# Nanobody mutants against a DNA ligase BRCT domain

The target was the BRCT domain of DNA ligase from Ruminiclostridium cellulolyticum.

Target sequence: QSEQIFENLNFVITGSVEQFKNRDELKDVIEEKGGKVTGAVTSKTNYLINNDNMSNSSKNKKAKELNISIITEAQFLEWLNNGVRPE

Starting nanobody (VHH), numbered sequentially along the chain: QVQLVETGGGLVQPGGSLRLSCTASGFSFILLDMHWVRQAPGKGLEWLSSISFNGNRTSYADSVKGRFTISRDNAKNTLYLQMNSLQPDDTAVYFCARLRSKYDLLGKSYWGQGTQVTVSS

A model of the two together, with the target as the first chain:
Amino acid sequence: QSEQIFENLNFVITGSVEQFKNRDELKDVIEEKGGKVTGAVTSKTNYLINNDNMSNSSKNKKAKELNISIITEAQFLEWLNNGVRPE
Amino acid sequence: QVQLVETGGGLVQPGGSLRLSCTASGFSFILLDMHWVRQAPGKGLEWLSSISFNGNRTSYADSVKGRFTISRDNAKNTLYLQMNSLQPDDTAVYFCARLRSKYDLLGKSYWGQGTQVTVSS
Repeated sequence: QSEQIFENLNFVITGSVEQFKNRDELKDVIEEKGGKVTGAVTSKTNYLINNDNMSNSSKNKKAKELNISIITEAQFLEWLNNGVRPE
Repeated sequence: QVQLVETGGGLVQPGGSLRLSCTASGFSFILLDMHWVRQAPGKGLEWLSSISFNGNRTSYADSVKGRFTISRDNAKNTLYLQMNSLQPDDTAVYFCARLRSKYDLLGKSYWGQGTQVTVSS
């Protein structure tokens, strides 16, 4: 945790993961970098991580209603790999 | 099942060197930061060093900076700690760890069984 690139950022994870072993592993990485993972999309959510961004899930619908960015695991991994705070 | 196995400990004279290894399985080692932590006899846990998942960033506790070097080989799922200029107060059990935070060693964390390092003449 040498770098807190996700400090003050709120994430929701939905759908399956492909690079991480499971959602808990992805959650652990987010939290190690200073972020917070919650179960529901709200106005405080900065990013929804979903590899299937075309799904009709309630979380995708809520994210679109609130203009919250829906990103894939691949985009998230680019942030990790480059050490870049998203925004 | 997350497993971390440390090797390379032993008895060494003051001023000597040791290289610790930690092999990892059961998780995506190449995507996770890794840490070394030690516990001296009768003492609490002391965070020593961290290395980012891609190896590009490292940090060290002041007590070991300049003497210890953390590294990783992601092709072998292995974490290393090169320890130089060892002193008697480096005597401890050394653990490799997958930590949620270096500031919360009691939180959600995964540890190996540790390897004993003893520095004595």

All structures and binding outcomes described here were predicted by computation, and none was measured.

## Side chains in CDR1 and CDR3

The first mutant carried L32W in the binder's CDR1 and ranked lower than the starting design, which remained the incumbent. Neither protein could be placed reliably on the target, so no contacts explained why the bulky indole fared worse than leucine.

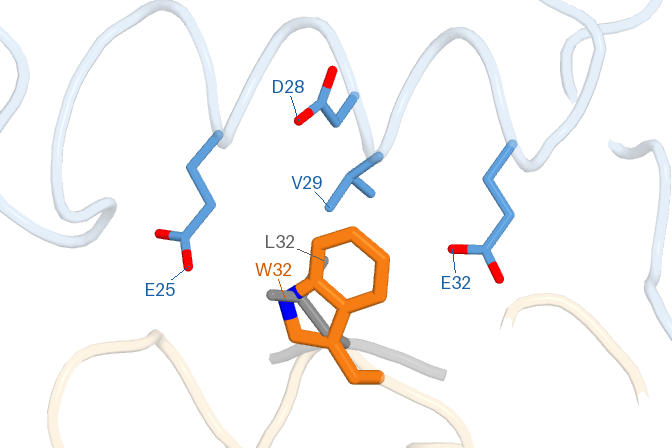
Close-up of L32W, with the old side chain in gray, the new one in orange, and target Glu25, Asp28, Val29 and Glu32 in blue. Dashes in these pictures mark polar contacts in a single prediction; only those that persist from model to model count as bonds in the text.

L31G, one position earlier in CDR1, was also expected to hurt and was dropped. Glycine removed a hydrophobic side chain and allowed the backbone more freedom, but with the binding mode uncertain before and after, neither effect could be tied to the result.

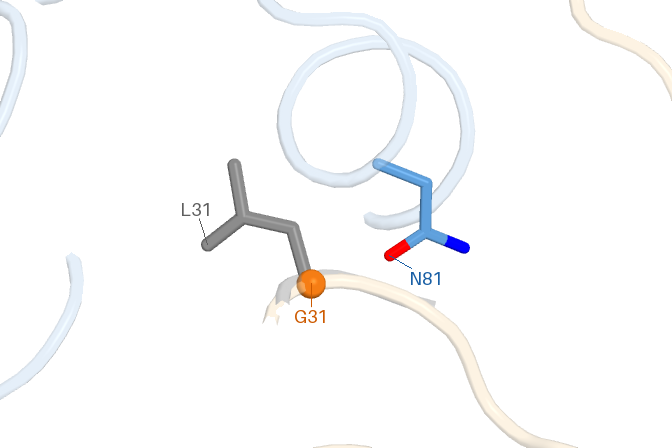
L31G near target Asn81, with the old binder laid onto the new pose.

With K102R in CDR3, the ranking stayed about level and the starting design was retained. The edit kept the positive charge while exchanging an amine for a guanidinium group, and the nanobody still had no dependable placement.

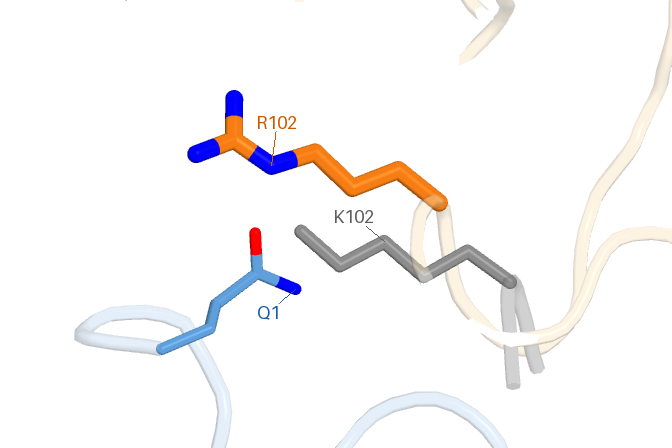
K102R, shown with target Gln1.

## CDR2 and its neighbors in CDR1

The CDR2 edit S52E ranked higher, and this mutant became the incumbent. Where the serine version had no well-defined binding mode, the new Glu52 formed a salt bridge with target Lys33. Glutamate offered both reach and negative charge, which probably let it anchor CDR2 to a basic residue on an otherwise largely acidic helix.

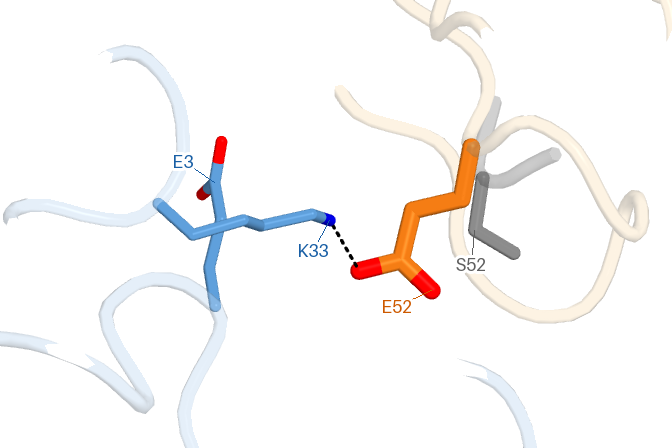
S52E, shown with target Glu3 and Lys33.

A mutant combining L31I in CDR1 with N54A in CDR2 ranked far lower and was set aside. In the incumbent, binder Leu31 rested against target Gln19 and Phe20, while binder Asn54 only grazed target Asn81. After the edits, the complex was no longer predicted with confidence. Isoleucine, branching closer to the backbone, may have fitted poorly against the aromatic ring, but the loss of the asparagine could also have been responsible.

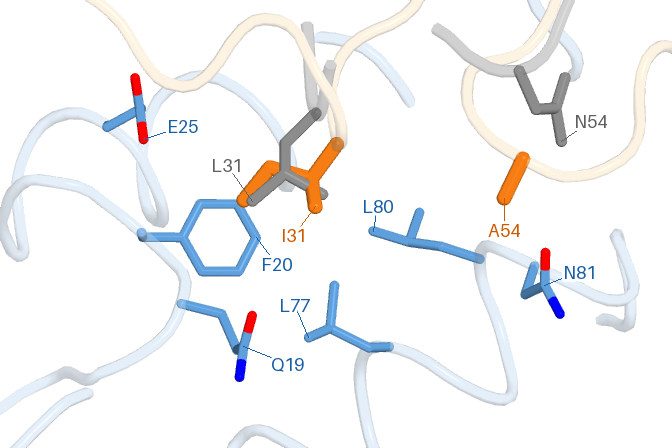
L31I and N54A, with target residues including Gln19, Phe20, Leu77 and Asn81.

## CDR3 and the acidic helix

R98K, at the start of CDR3, was expected to hurt badly, so the arginine stayed. Binder Arg98 had formed a salt bridge with target Asp28, whereas the lysine mutant had no reliable placement. Positive charge alone was evidently not enough. Arginine's longer reach, or its flat guanidinium group with several hydrogen-bond donors, may have been needed to engage this carboxylate.

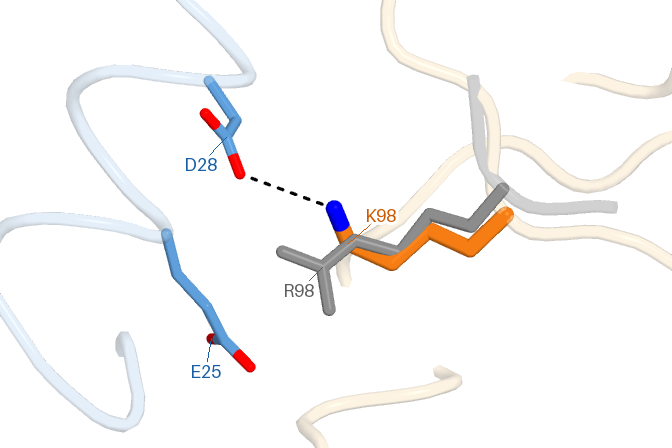
R98K, shown with target Glu25 and Asp28.

Two positions along CDR3, R100L ranked higher and joined S52E in the incumbent. Binder Arg100 had made a salt bridge with target Glu31, and the leucine instead lay against target Asp28. Elsewhere, binder Leu31 lost its contact with target Gln19, and binder His35 lost a hydrogen bond to target Glu32. Exposed salt bridges often contribute little because both partners are already well solvated, so a compact nonpolar side chain against the helix may have been worth more than the contacts given up.

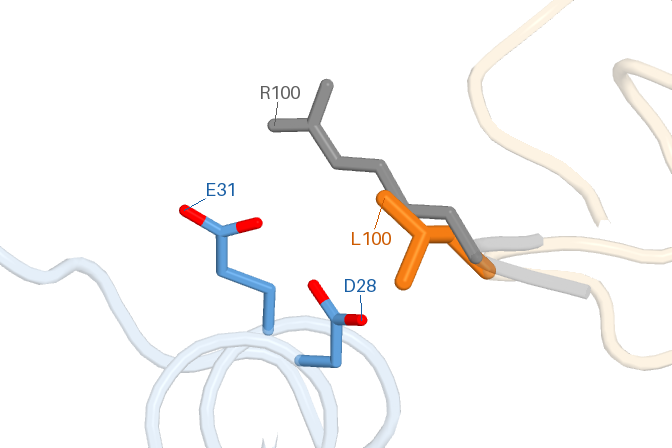
R100L, shown with target Asp28 and Glu31.

The paired CDR3 edits L99N and K108Y ranked far below the incumbent and were not kept. Binder Leu99 had only brushed target Glu32, but Lys108 had formed salt bridges with target Asp24 and Asp28 and had lain along the latter. The mutant could not be positioned with any certainty. Removing a positive charge from beside these aspartates was a plausible cause, although the effect of a polar residue at position 99 could not be separated from it.

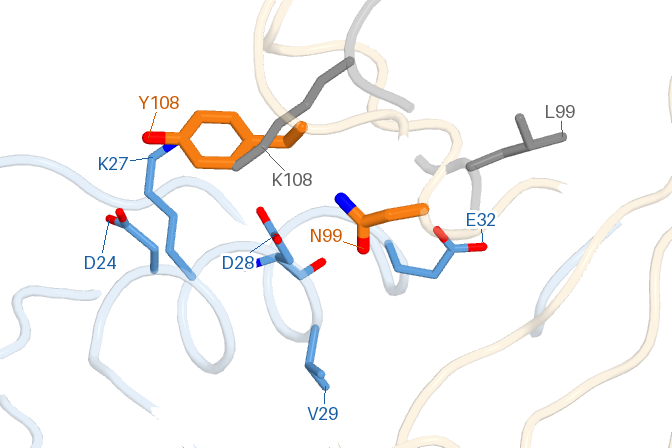
K108Y and L99N, with target residues including Asp24, Asp28 and Glu32.

## Around target Phe20, Glu31 and Lys33

Together, L31Y in CDR1 and Y103S in CDR3 were expected to hurt considerably, and the incumbent stood. Binder Leu31 had sat against target Phe20 and Leu77; the tyrosine kept both contacts and added Gln19. Binder Tyr103 had lightly touched target Gln1, while the serine had no consistent partner. Binder Lys108 also lost its salt bridge to target Asp24 and its packing against Asp28. Either edit might have shifted CDR3 on the helix, and the extra contact at position 31 did not rescue the pair.

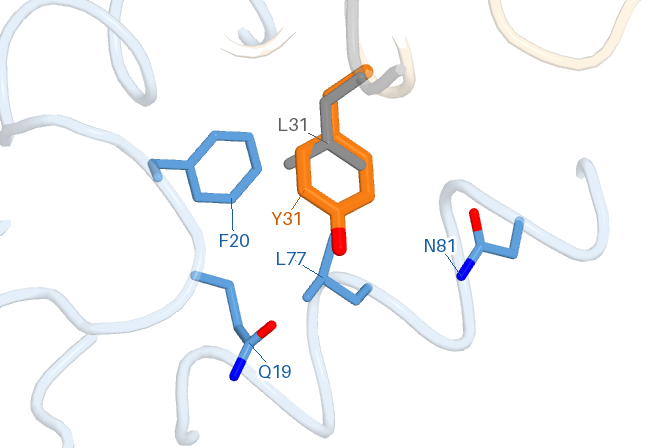
L31Y, shown with target Gln19, Phe20, Leu77 and Asn81.

E52S, which returned the CDR2 position to serine, ranked lower, so Glu52 was retained. The salt bridge to target Lys33 disappeared, and the serine made no lasting contact in its place. Binder Ser28 gained a hydrogen bond to the backbone of target Lys21 and binder Leu31 regained target Gln19, while binder Lys108 stopped packing against target Asp28. Glutamate had now outranked serine in two backgrounds, supporting the inference that the charge pair with Lys33 mattered.

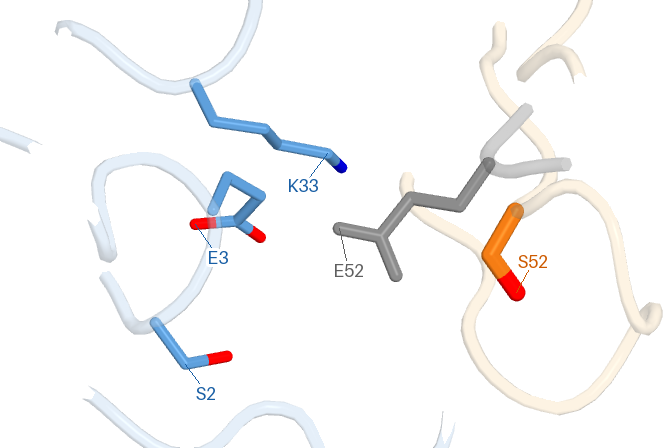
E52S, shown with target Ser2, Glu3 and Lys33.

The CDR3 mutant L100N ranked much lower and was discarded. The leucine's contact with target Asp28 gave way to a hydrogen bond from the asparagine to target Glu31. Binder Ser28 and His35 gained hydrogen bonds to the target's Lys21 backbone and Glu32, respectively, and binder Leu31 again reached target Gln19. Arginine and asparagine at position 100 had each made a polar contact with Glu31, and each ranked below leucine. This suggested that nonpolar packing suited the site better, perhaps because it avoided the cost of stripping water from a polar side chain.

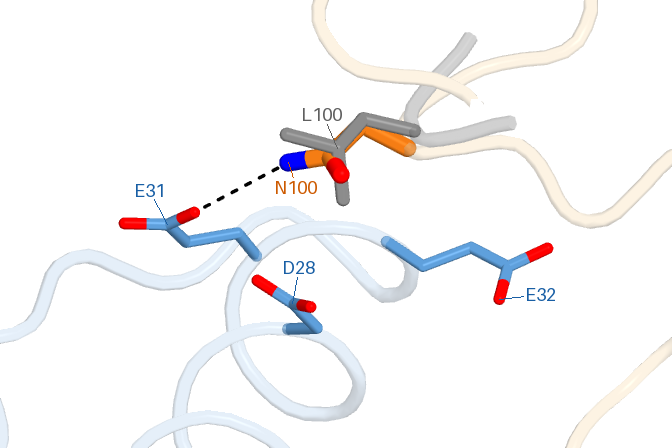
L100N, shown with target Asp28, Glu31 and Glu32.

In CDR1, D33N was expected to hurt severely and was not carried forward. Binder Asp33 had formed a salt bridge with target Lys33 while sitting against the like-charged target Glu32. Asparagine kept roughly the same shape and removed that possible repulsion, yet left the binding mode unresolved. The attraction to Lys33 appeared to outweigh any penalty from the neighboring acid.

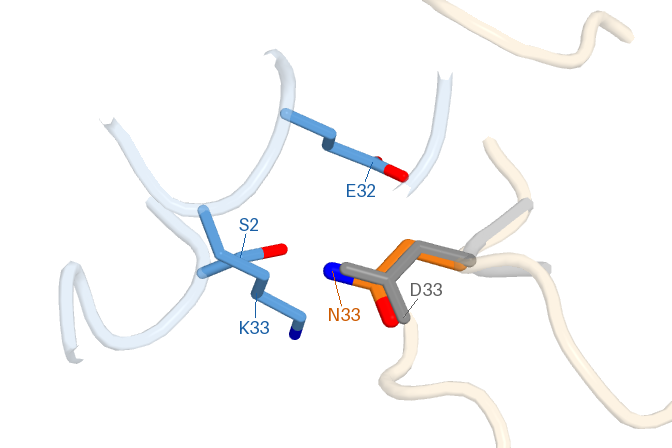
D33N with target Ser2, Glu32 and Lys33, the mutant laid onto the earlier design's pose.

## The flanks of CDR3, the hydrophobic patch and the target's N-terminus

L99K in CDR3 ranked far lower, leaving the incumbent unchanged. In place of leucine's glancing contact with target Glu32, the lysine lay against target Asp28 and Glu32 and formed salt bridges with Asp28 and Glu31. Binder His35 gained a hydrogen bond to target Glu32, and binder Trp47 and Ser59 picked up contacts with target Gln1. However, binder Asp33 no longer sat against target Glu32, and binder Leu100 lost its packing on target Asp28. Although the lysine matched the helix in charge, it may have displaced a better arrangement of the surrounding residues.

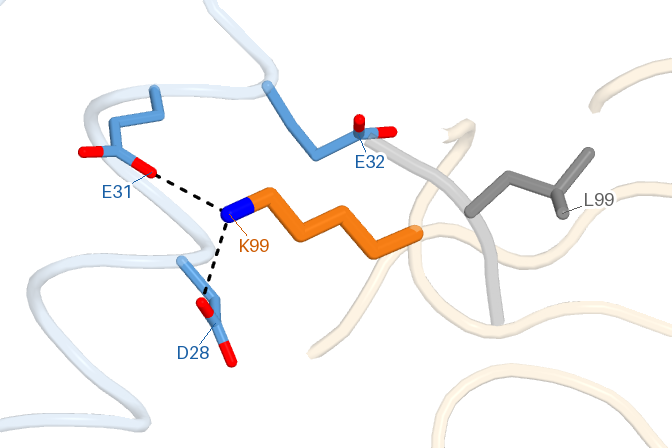
L99K, shown with target Asp28, Glu31 and Glu32.

Near the far end of CDR3, S109G was expected to help, and it entered the incumbent alongside S52E and R100L. Neither serine nor glycine touched the target consistently, so the contacts did not explain the gain. Glycine may have allowed a backbone conformation that suited the loop, including the adjacent Lys108.

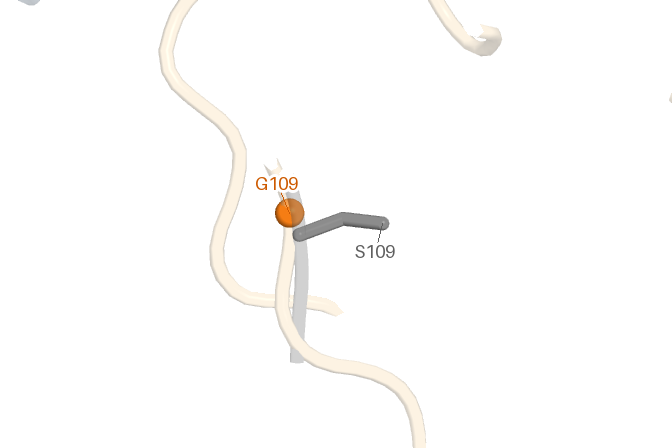
S109G, with no target residue close enough to be drawn.

The CDR1 edit L31G, now made on this incumbent, ranked far lower and was rejected. Binder Leu31 had nestled against target Phe20 and Leu77, and without its side chain the nanobody had no trustworthy placement. The result agreed in direction with the same edit in the starting design and suggested that covering this hydrophobic patch helped hold CDR1 in position.

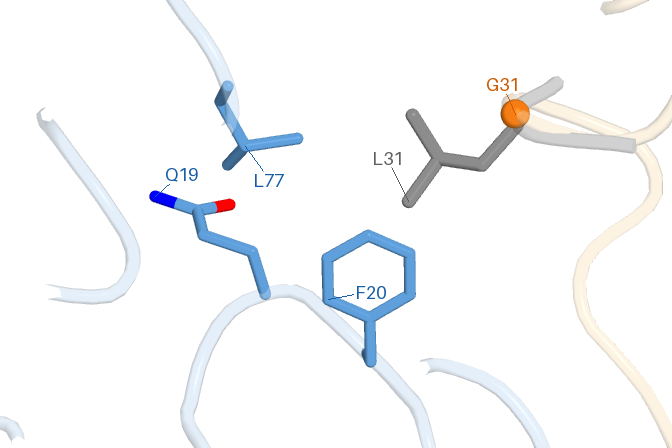
L31G with target Gln19, Phe20 and Leu77, the mutant laid onto the earlier design's pose.

R57K in CDR2 left the ranking essentially unchanged, and the incumbent kept its arginine. Binder Arg57 had donated a hydrogen bond to the backbone of target Gln1, whereas the lysine formed a salt bridge with target Glu3. The target's N-terminal loop seemed able to accommodate either basic residue, in contrast to the same exchange at binder position 98.

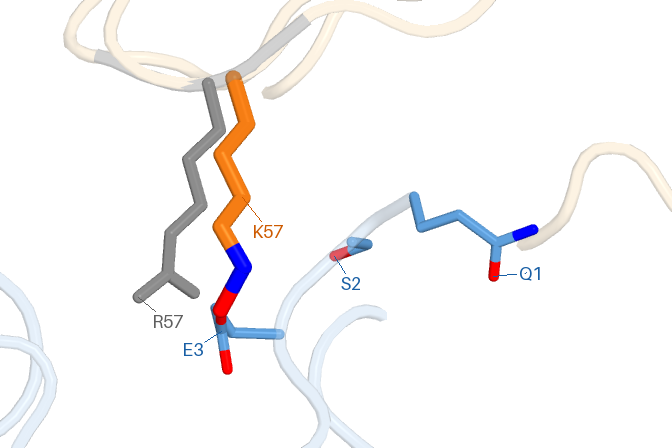
R57K, shown with target Gln1, Ser2 and Glu3.

A mutant with both L99I and K102R in CDR3 ranked higher and became the incumbent. Binder Ile99 skimmed target Glu32 much as leucine had, and Arg102 made a faint contact with target Gln1 where lysine had no steady partner. The backbone of binder Asp33 also gained a hydrogen bond to target Glu32, possibly reflecting a small adjustment in how the loops sat. K102R alone had been neutral, but in a different background, so neither edit could be given the credit.

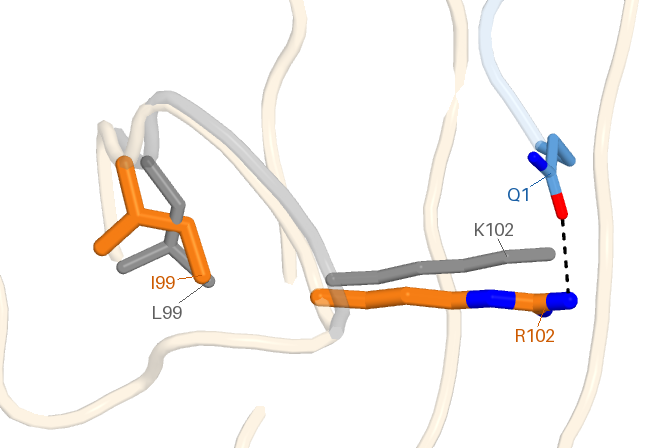
K102R and L99I, shown with target Gln1.

## The interface as a whole

The best design overall carried S52E, L99I, R100L, K102R and S109G. It ranked far higher than the starting nanobody, and its interface was predicted with confidence.

Final sequence: QVQLVETGGGLVQPGGSLRLSCTASGFSFILLDMHWVRQAPGKGLEWLSSIEFNGNRTSYADSVKGRFTISRDNAKNTLYLQMNSLQPDDTAVYFCARILSRYDLLGKGYWGQGTQVTVSS

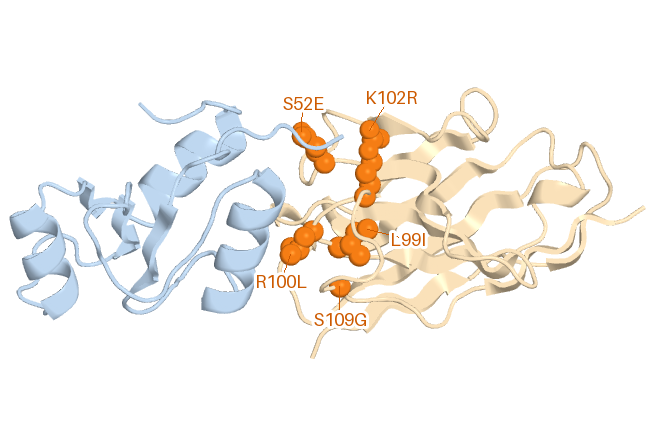
The whole final complex, with the target in pale blue, the binder in pale orange, and the side chains that differ from the start as orange spheres.

The predictions favored a binder that met the target's acidic helix with precisely placed positive charges and some nonpolar surface. Binder Arg98 paired with target Asp28 and could not be replaced by lysine. Binder Lys108 bridged target Asp24 and Asp28, though it was never edited alone. Position 100 did best with leucine, which in the final model lay against target Asp28 and Glu31. At the end of that helix, target Lys33 called for acidic partners, supplied by binder Asp33 and Glu52.

Hydrophobic contacts flanked these charge pairs, with binder Leu31 on target Phe20, Leu32 on target Glu25 and Val29, and the unedited Phe53 on target Lys33 and Leu80. Binder Ser28 hydrogen-bonded to target Glu25, while binder Arg57, Ser59 and Tyr103 made polar contacts with the target's N-terminus, where lysine served about equally well at position 57. Within CDR3, the favored design had an aliphatic residue at 99 and glycine at 109, despite their having little or no contact with the target.

The predictions argued against neutralizing binder positions 33 or 52, removing the side chain at 31, or placing tryptophan at 32, lysine at 98 or 99, or a polar residue at 100. They favored keeping the central charge pairs and leucine packing intact over adding salt bridges or hydrogen bonds at their expense.